# Designing an antibody against a Chlamydiota nucleotidyl transferase domain

The target is a polymerase nucleotidyl transferase domain-containing protein from Chlamydiota: MLLKSASKILKQHKEELAEQGGRSLAIFGSVARNESTSKSDVDILIDFDSKRGVFAFVGLKSYLENLLDCNIDLVTKDALHPALKSKILCEAENVF

The starting binder is an antibody Fv: VH: QVQLQQSGAELVKPGASVKISCKASGYTSTRRFMNWVKQRPGKGLEWIGQINLNSGYTNYNGKFKGKATLTADKSSSTAYMQFSSLTSEDSAVYFCARYSEDEILVLEYWGQGTTLTVSS VL: DIQMTQTTSSLSASLGDRVSISCRASQDIEDDLNWYQQKPDGTVKLLIHYTSNLHSGVPSRFSGSGFGTDYSLTITNLEQEDIATYFCQQDDKLPFTFGAGTKLEIK

The predicted pose of the binder on its target:
Amino acid sequence: MLLKSASKILKQHKEELAEQGGRSLAIFGSVARNESTSKSDVDILIDFDSKRGVFAFVGLKSYLENLLDCNIDLVTKDALHPALKSKILCEAENVF
Amino acid sequence: QVQLQQSGAELVKPGASVKISCKASGYTSTRRFMNWVKQRPGKGLEWIGQINLNSGYTNYNGKFKGKATLTADKSSSTAYMQFSSLTSEDSAVYFCARYSEDEILVLEYWGQGTTLTVSS
Amino acid sequence: DIQMTQTTSSLSASLGDRVSISCRASQDIEDDLNWYQQKPDGTVKLLIHYTSNLHSGVPSRFSGSGFGTDYSLTITNLEQEDIATYFCQQDDKLPFTFGAGTKLEIK
């Protein structure tokens, strides 16, 4: 999945993502570095309304997997491993 | 080579239902979405929606929600579009179309079209 | 919905001519503009994607340009096989939308 293609699809569904608790989204990892293949996961950093709970988060992940037709690694900022947090935040490409 | 084979022309009465099909073959891409497009005589093209042939996930143009229902049979790589409560405004040629095999996501492959005539 | 306007509904030209077909979007579509050819028998082919990228197998006499809301398809050295209807289409936002088409005839 190309960064441009993933970003376009996610922007096209911004309102639906917001209704499911996604306040903002960024892409990181191999897609953000333009190193991805057709088999690569899409790594997404999300500002998620945690009051919605774990089922809503899993539901949002499933929604994104259907939308992008690929595997999604959906992560919140506070779930980032401390050793990687700086690197991930630096490379992340904001979508909305 | 990617081929999209659509079902034959349909002549139906107002108020009836109809189901048209589009069978995909020759695909080598992971892109599994099938798109549907309506063309009325002398009119432009209208995007109806899309369906993932694997998962059944759908996106609809709001104009066609409640009018058209998209389904798929994964085992035969066949997409279906069903209309209910047909009117003369549903008379059109309907195309299925599939994204390019690269990651650009443009409608490269088109079926031959299915003519639907709703006649009183 | 983003409206796509092709103000010229039909266009007549001679073999060897150069023609341009205009397409205007109701808002900025960030170059997410595709061109399609529909032959008289009804078959539809992709010509150009992302404003100016020529699809594989399309003759180099076809070209696309544009920015923001204003786009065009240019055909040089017209040939008999270019008799068709040409549609622009945006894929920037859902729903995807098309122009009404421009029918090209060779006089």
């Amino acid at each position: 999945m190309l960064l441009k293609s993933a970003s376009k699809i996610l922007k096209q569904h911004k309102e639906e993502l917001a209704e499911q608790g996604g306040r903002s989204l960024a892409i990181f990892g191999s897609v953000a570095r333009n190193e991805s293949t057709s088999k690569s996961d899409v790594d997404i950093l999300i500002d998620f309304d945690s009051k919605r709970g774990v089922f809503a988060f899993v539901g949002l992940k499933s929604y994104l997997e259907n939308l992008l037709d690929c595997n999604i690694d959906l992560v919140t900022k506070d779930a980032l491993h401390p050793a990687l947090k700086s690197k991930i935040l630096c490379e992340a490409e904001n979508v909305f | 080579q990617v081929q999209l084979q659509q079902s034959g022309a349909e002549l139906v009465k107002p108020g009836a239902s109809v189901k048209i099909s589009c069978k995909a073959s020759g695909y080598t891409s992971t892109r599994r979405f099938m798109n549907w497009v309506k063309q009325r005589p002398g009119k432009g093209l209208e995007w109806i929606g899309q369906i993932n042939l694997n998962s059944g996930y759908t996106n609809y143009n709001g104009k066609f929600k409640g009018k058209a229902t998209l389904t798929a049979d994964k085992s035969s790589s066949t997409a279906y579009m069903q209309f209910s409560s047909l009117t003369s405004e549903d008379s059109a040629v309907y195309f299925c179309a599939r994204y390019s095999e690269d990651e650009i996501l443009v409608l490269e492959y088109w079926g031959q079209g299915t003519t639907l005539t709703v006649s009183s | 919905d983003i409206q796509m306007t092709q103000t010229t509904s039909s266009l007549s030209a001679s073999l060897g001519d150069r023609v341009s077909i205009s397409c205007r979007a109701s808002q900025d579509i960030e170059d997410d503009l595709n061109w399609y050819q529909q032959k008289p028998d009804g078959t539809v082919k992709l010509l150009i994607h992302y404003t100016s990228n020529l699809h594989s197998g399309v003759p180099s006499r076809f070209s696309g340009s544009g920015f923001g809301t204003d786009y065009s398809l240019t055909i040089t050295n017209l040939e008999q096989e270019d008799i068709a209807t040409y549609f622009c289409q945006q894929d920037d936002k859902l729903p995807f939308t098309f122009g009404a088409g421009t029918k090209l005839e060779i006089k």

Binder residues are marked HC (heavy chain) or LC (light chain), and unmarked residues are the target's. Numbering is sequential along each chain. All structures and outcomes here come from computation rather than measurement.

The site is largely helical. The binder's CDR-H3 loop and light chain meet the target from M1 to Q12, where K8 forms salt bridges with LC D32 and LC D91. CDR-H1 and CDR-H2 face the stretch from Y63 to D69.

## HC R32K/LC I29D/LC K93L

HC R32 hydrogen-bonds to D69 through its backbone, LC I29 has no steady contact, and LC K93 grazes Q12. Does this variant bind more tightly than the starting design?

Prediction: No, about as tightly. HC K32 keeps the backbone bond, which needs no particular side chain. LC D29 stays out of contact, and LC L93 brushes K11 and Q12. A new salt bridge between LC D92 and K11 brings no net gain, and the starting design stays.

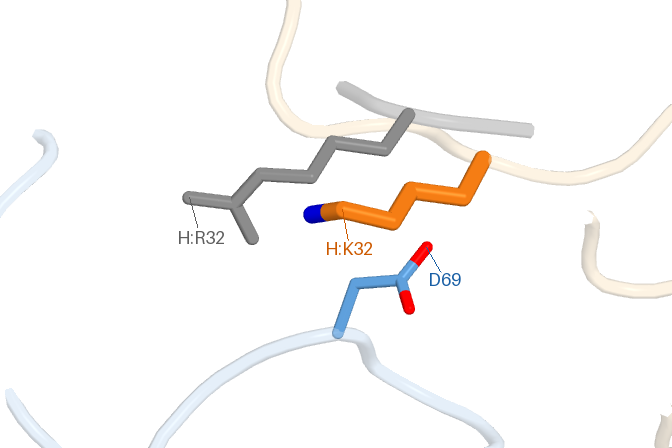
HC R32K beside D69, with the old side chain gray, the new one orange and the target blue. Each close-up shows one of several predicted models, with close polar atoms joined by dashes; a bond that most other predictions lack is treated as absent in the text.

## HC Y57R

HC Y57, in CDR-H2, rests against Y63, N66 and L67. Would arginine be worth keeping here?

Prediction: No, binding declines. The variant cannot be placed reliably, but a flexible, charged side chain probably suits this uncharged patch less well than a ring.

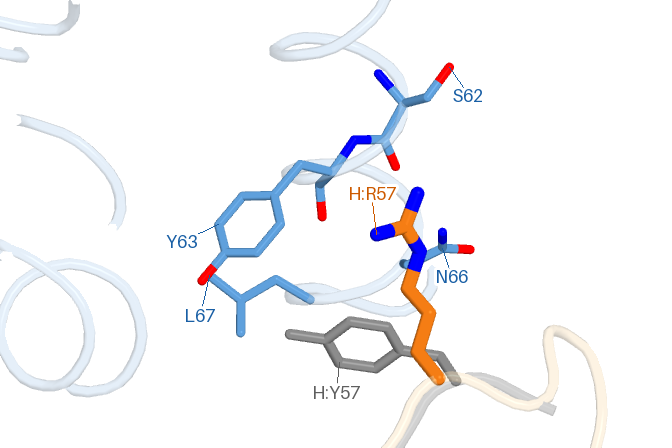
HC Y57R laid onto the earlier pose, with S62, Y63, N66 and L67.

## HC F33I

HC F33, in CDR-H1, lightly touches N66, L67 and D69. True or false: isoleucine here changes binding very little.

Prediction: False; binding deteriorates. The pose is uncertain, and the faint original contacts do not explain the loss.

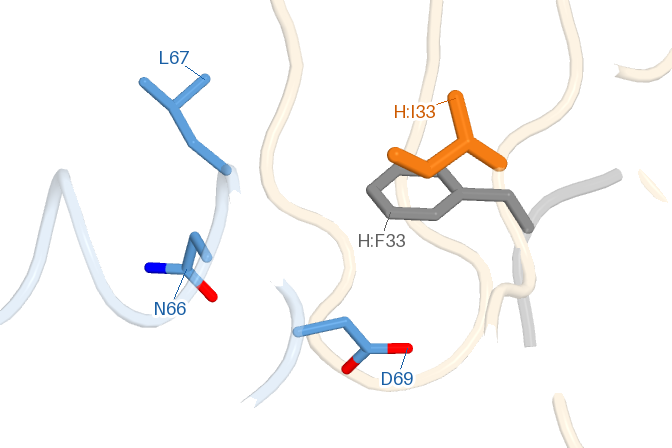
HC F33I with N66, L67 and D69.

## HC E103M/LC Y50F/LC L94S

HC E103 lies against M1 and L2 and hydrogen-bonds to M1 and S5. LC Y50 contacts K4, and LC L94 contacts Q12. Would this variant bind more weakly or more strongly?

Prediction: Much more weakly, most likely. No dependable pose emerges. Removing the glutamate's polar group or the leucine's bulk could be responsible.

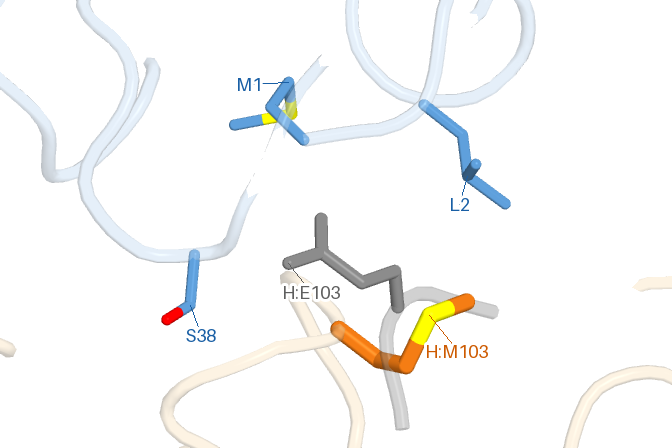
HC E103M with M1, L2 and S38.

## HC F33T

Small, polar threonine replaces the ring that skims N66, L67 and D69. Does this variant bind more tightly than the best design so far?

Prediction: No, less tightly, and its placement is unclear. Both smaller residues do worse alone, so the ring may support the loop in the starting design.

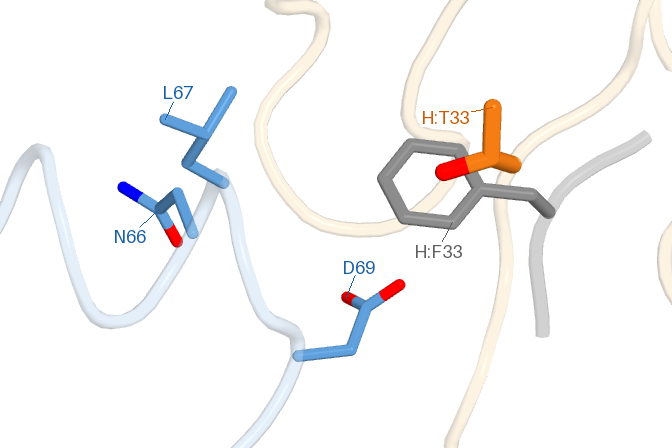
HC F33T with N66, L67 and D69.

## HC T30G/LC D32Y/LC L94W

HC T30 grazes D69, LC D32 pairs with K8, and LC L94 leans on Q12. Would these mutations be worth keeping?

Prediction: No, binding declines sharply. Two large rings might crowd the helix, or glycine might loosen CDR-H1, but there is no trustworthy pose to check.

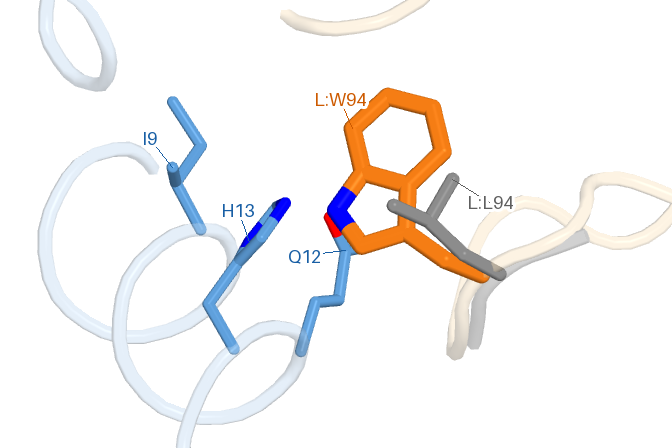
LC L94W laid onto the earlier pose, with I9, Q12 and H13.

## LC D32N

Asparagine keeps the shape of this CDR-L1 aspartate but drops the charge that pairs with K8. True or false: binding changes very little.

Prediction: True. LC N32 only brushes K8, while HC E103 gains contact with S5. The lost salt bridge seems dispensable, perhaps because LC D91 still pairs with K8.

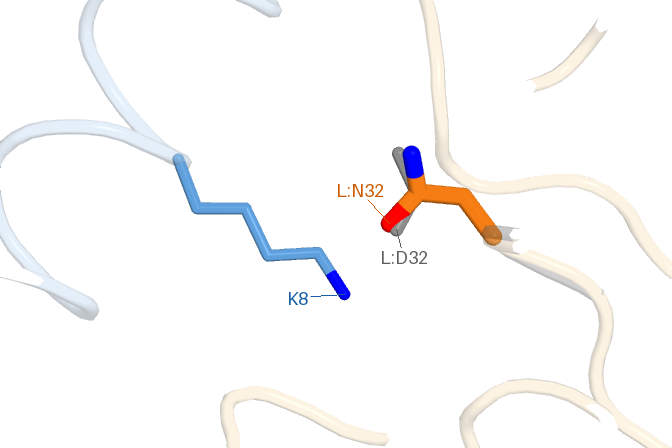
LC D32N beside K8, with the old binder laid onto the new pose.

## HC L105M/HC E108D/LC D91Q

HC L105 sits against S5 and I9, while HC E108 has no lasting contact. LC D91 pairs with K8 and makes a backbone hydrogen bond to Q12. Would binding be weaker or stronger?

Prediction: Far weaker, most likely, with no reliable pose. Neutralizing LC D91 is a plausible cause, though the accompanying mutations may share the blame.

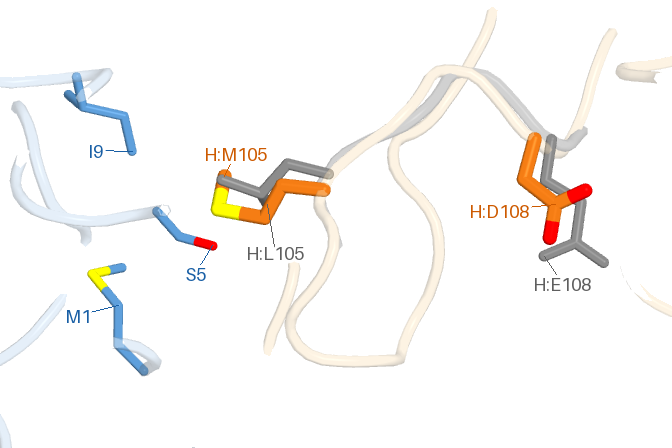
HC L105M/HC E108D with M1, S5 and I9.

## HC E103N

A shorter, neutral side chain replaces the CDR-H3 glutamate that meets M1, L2 and S5. Does this variant bind more tightly?

Prediction: No, about as tightly. HC N103 retains only a light touch on S5, so the glutamate's contacts appear to add little in this pose.

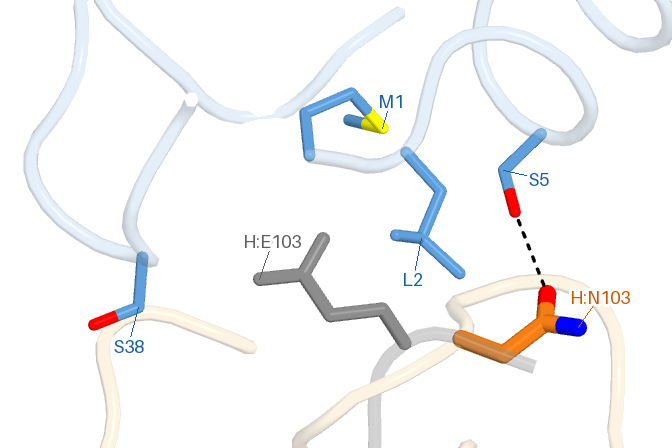
HC E103N with M1, L2, S5 and S38.

## HC T30N/HC L105F/LC F96W

HC T30 skims D69, HC L105 contacts S5 and I9, and LC F96 just reaches Q12. Would this set be worth adopting?

Prediction: No, binding declines. The pose is unresolved, but the larger aromatic side chains may not fit against the helix. The starting design remains the best so far.

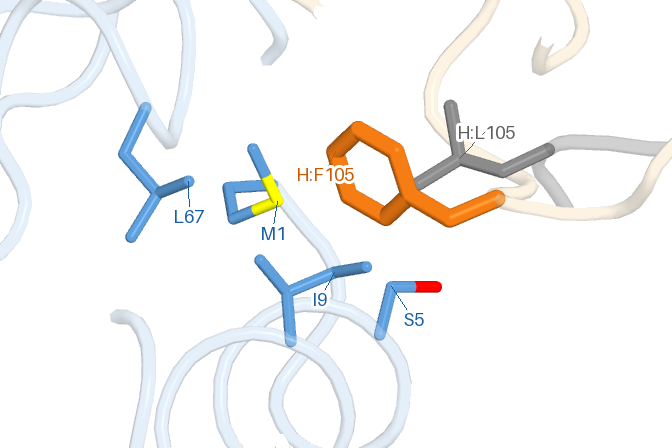
HC L105F with M1, S5, I9 and L67.

## HC R32K/HC F33I/LC L94I

HC R32 has its backbone bond to D69, HC F33 grazes the same patch, and LC L94, in CDR-L3, rests on Q12. True or false: this combination changes binding very little.

Prediction: False; binding improves greatly, and all three mutations are carried forward. The binder shifts, leaving HC K32 and HC I33 without steady contacts. LC I94 forms a backbone-to-backbone hydrogen bond with Q12 and nestles against Q12, H13 and E16. The backbones of HC I104 and HC L105 now bond to K8, and HC E103 gains a hydrogen bond to S5, while LC D32 loses its salt bridge.

A better seat along the helix probably explains the gain. No single mutation can take the credit, and HC F33I was harmful alone.

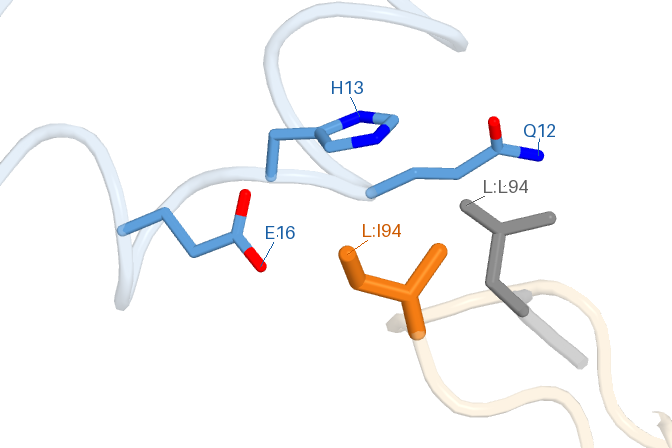
LC L94I with Q12, H13 and E16.

## HC E103N on the HC R32K/HC F33I/LC L94I background

HC E103 now lies against L2 and S5, bonding to S5 through both side chain and backbone. Would asparagine make binding weaker or stronger here?

Prediction: Far weaker, most likely. HC N103 reaches M1 and L2 and keeps the backbone bond to S5, but the side-chain bond to S5 disappears, as do CDR-H3's backbone bonds to K8. The once replaceable glutamate seems to anchor the loop in the shifted pose.

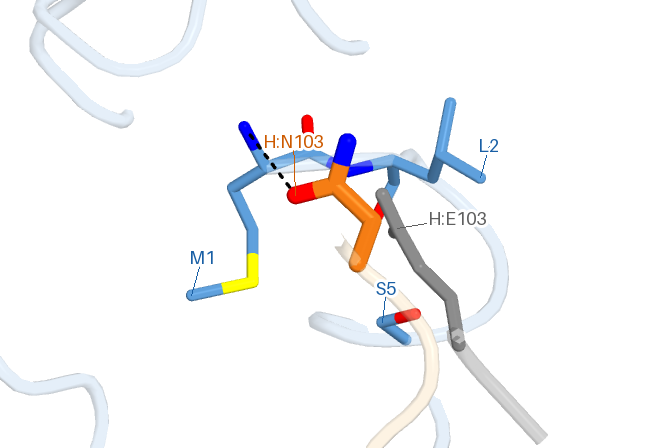
HC E103N with M1, L2 and S5.

## HC E103Q/HC I104M/LC I94M

HC E103 holds S5, the HC I104 backbone bonds to K8, and LC I94 meets Q12, H13 and E16. Does this variant bind more tightly than the best design so far?

Prediction: No, much less tightly. The binder moves, and HC M104 settles against M1, S5, I9 and L68. However, HC Q103 only grazes L2 and S5, and LC M94 keeps just H13. The added packing apparently cannot replace the lost hydrogen bonds along the helix.

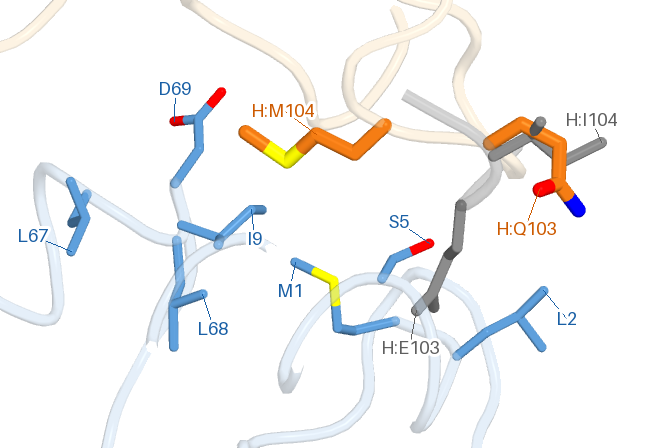
HC E103Q/HC I104M with M1, L2, S5, I9, L67, L68 and D69, the old binder laid onto the new pose.

## HC Y57D/HC N59R/HC L105I

HC Y57 contacts N66, HC N59 brushes H13 and L67, and HC L105 covers S5, K8 and I9. Would these mutations be worth keeping?

Prediction: No, binding declines steeply. HC D57 hydrogen-bonds to N66 and HC R59 meets Y63, but HC I105 stops packing against K8. The HC E103 side-chain bond to S5 and the HC I104 bond to K8 also vanish. Isoleucine's branching near the backbone may disturb CDR-H3, and losing the tyrosine ring may contribute.

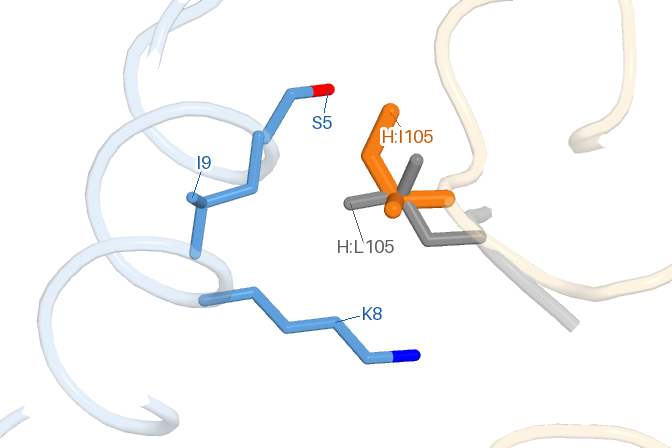
HC L105I with S5, K8 and I9.

## LC D92Y

LC D92, in CDR-L3, now makes only glancing contact with K11 and Q12. True or false: tyrosine here changes binding very little.

Prediction: False; binding improves, and the mutation is kept. LC Y92 touches the same residues just as lightly, so its own contacts do not explain the gain. Elsewhere, LC K93 forms a salt bridge with E15, and HC R31 bonds to the L67 backbone. Removing a neighboring negative charge may free that lysine to pair with the target.

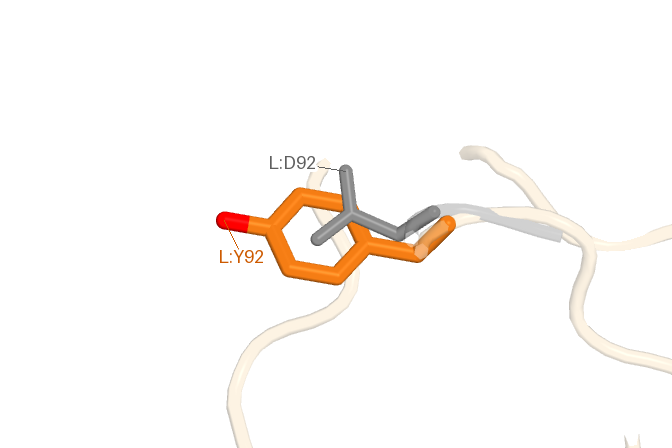
LC D92Y, with no target residue close enough to be drawn.

## HC R32K/HC F33I/LC D92Y/LC L94I

The best design overall carries these four mutations: VH: QVQLQQSGAELVKPGASVKISCKASGYTSTRKIMNWVKQRPGKGLEWIGQINLNSGYTNYNGKFKGKATLTADKSSSTAYMQFSSLTSEDSAVYFCARYSEDEILVLEYWGQGTTLTVSS VL: DIQMTQTTSSLSASLGDRVSISCRASQDIEDDLNWYQQKPDGTVKLLIHYTSNLHSGVPSRFSGSGFGTDYSLTITNLEQEDIATYFCQQDYKIPFTFGAGTKLEIK

It is predicted to bind far better than the start, with moderate confidence in the modelled interface.

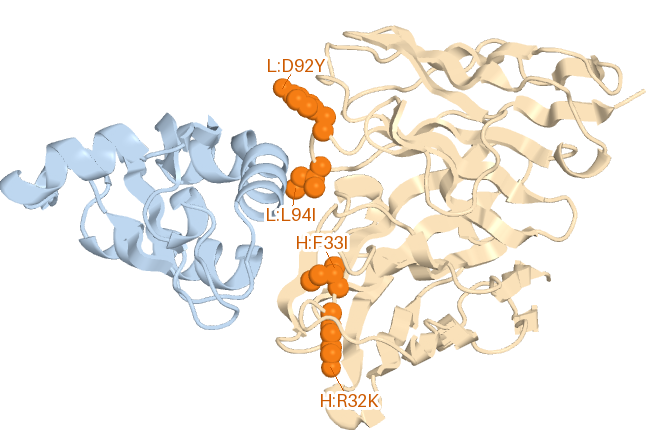
The final complex, with the target pale blue, the binder pale orange and the mutated side chains as orange spheres.

## What this target wants from a binder

The predictions favor a close fit along the helix from S5 to E16. In CDR-H3, they favor glutamate at HC 103 to hydrogen-bond with S5, leucine at HC 105 to cover S5, K8 and I9, and a backbone at HC 104 and HC 105 positioned to bond with K8.

In CDR-L3, the favored design has an acid at LC 91 for K8, lysine at LC 93 for E15, and isoleucine at LC 94 against H13 and E16, though none was tested alone. Tyrosine is preferred to aspartate at LC 92. On the second patch, the HC Y57 ring against N66 appears worth preserving, alongside polar contacts from HC R31 and HC N52.

The predictions discourage trading hydrogen bonds to S5, K8 and Q12 for contacts elsewhere. Large aromatics at HC 105 or LC 94 also look risky, although they appeared only in combinations. Once the pose shifts, avoid assuming that a previously harmless mutation is still harmless.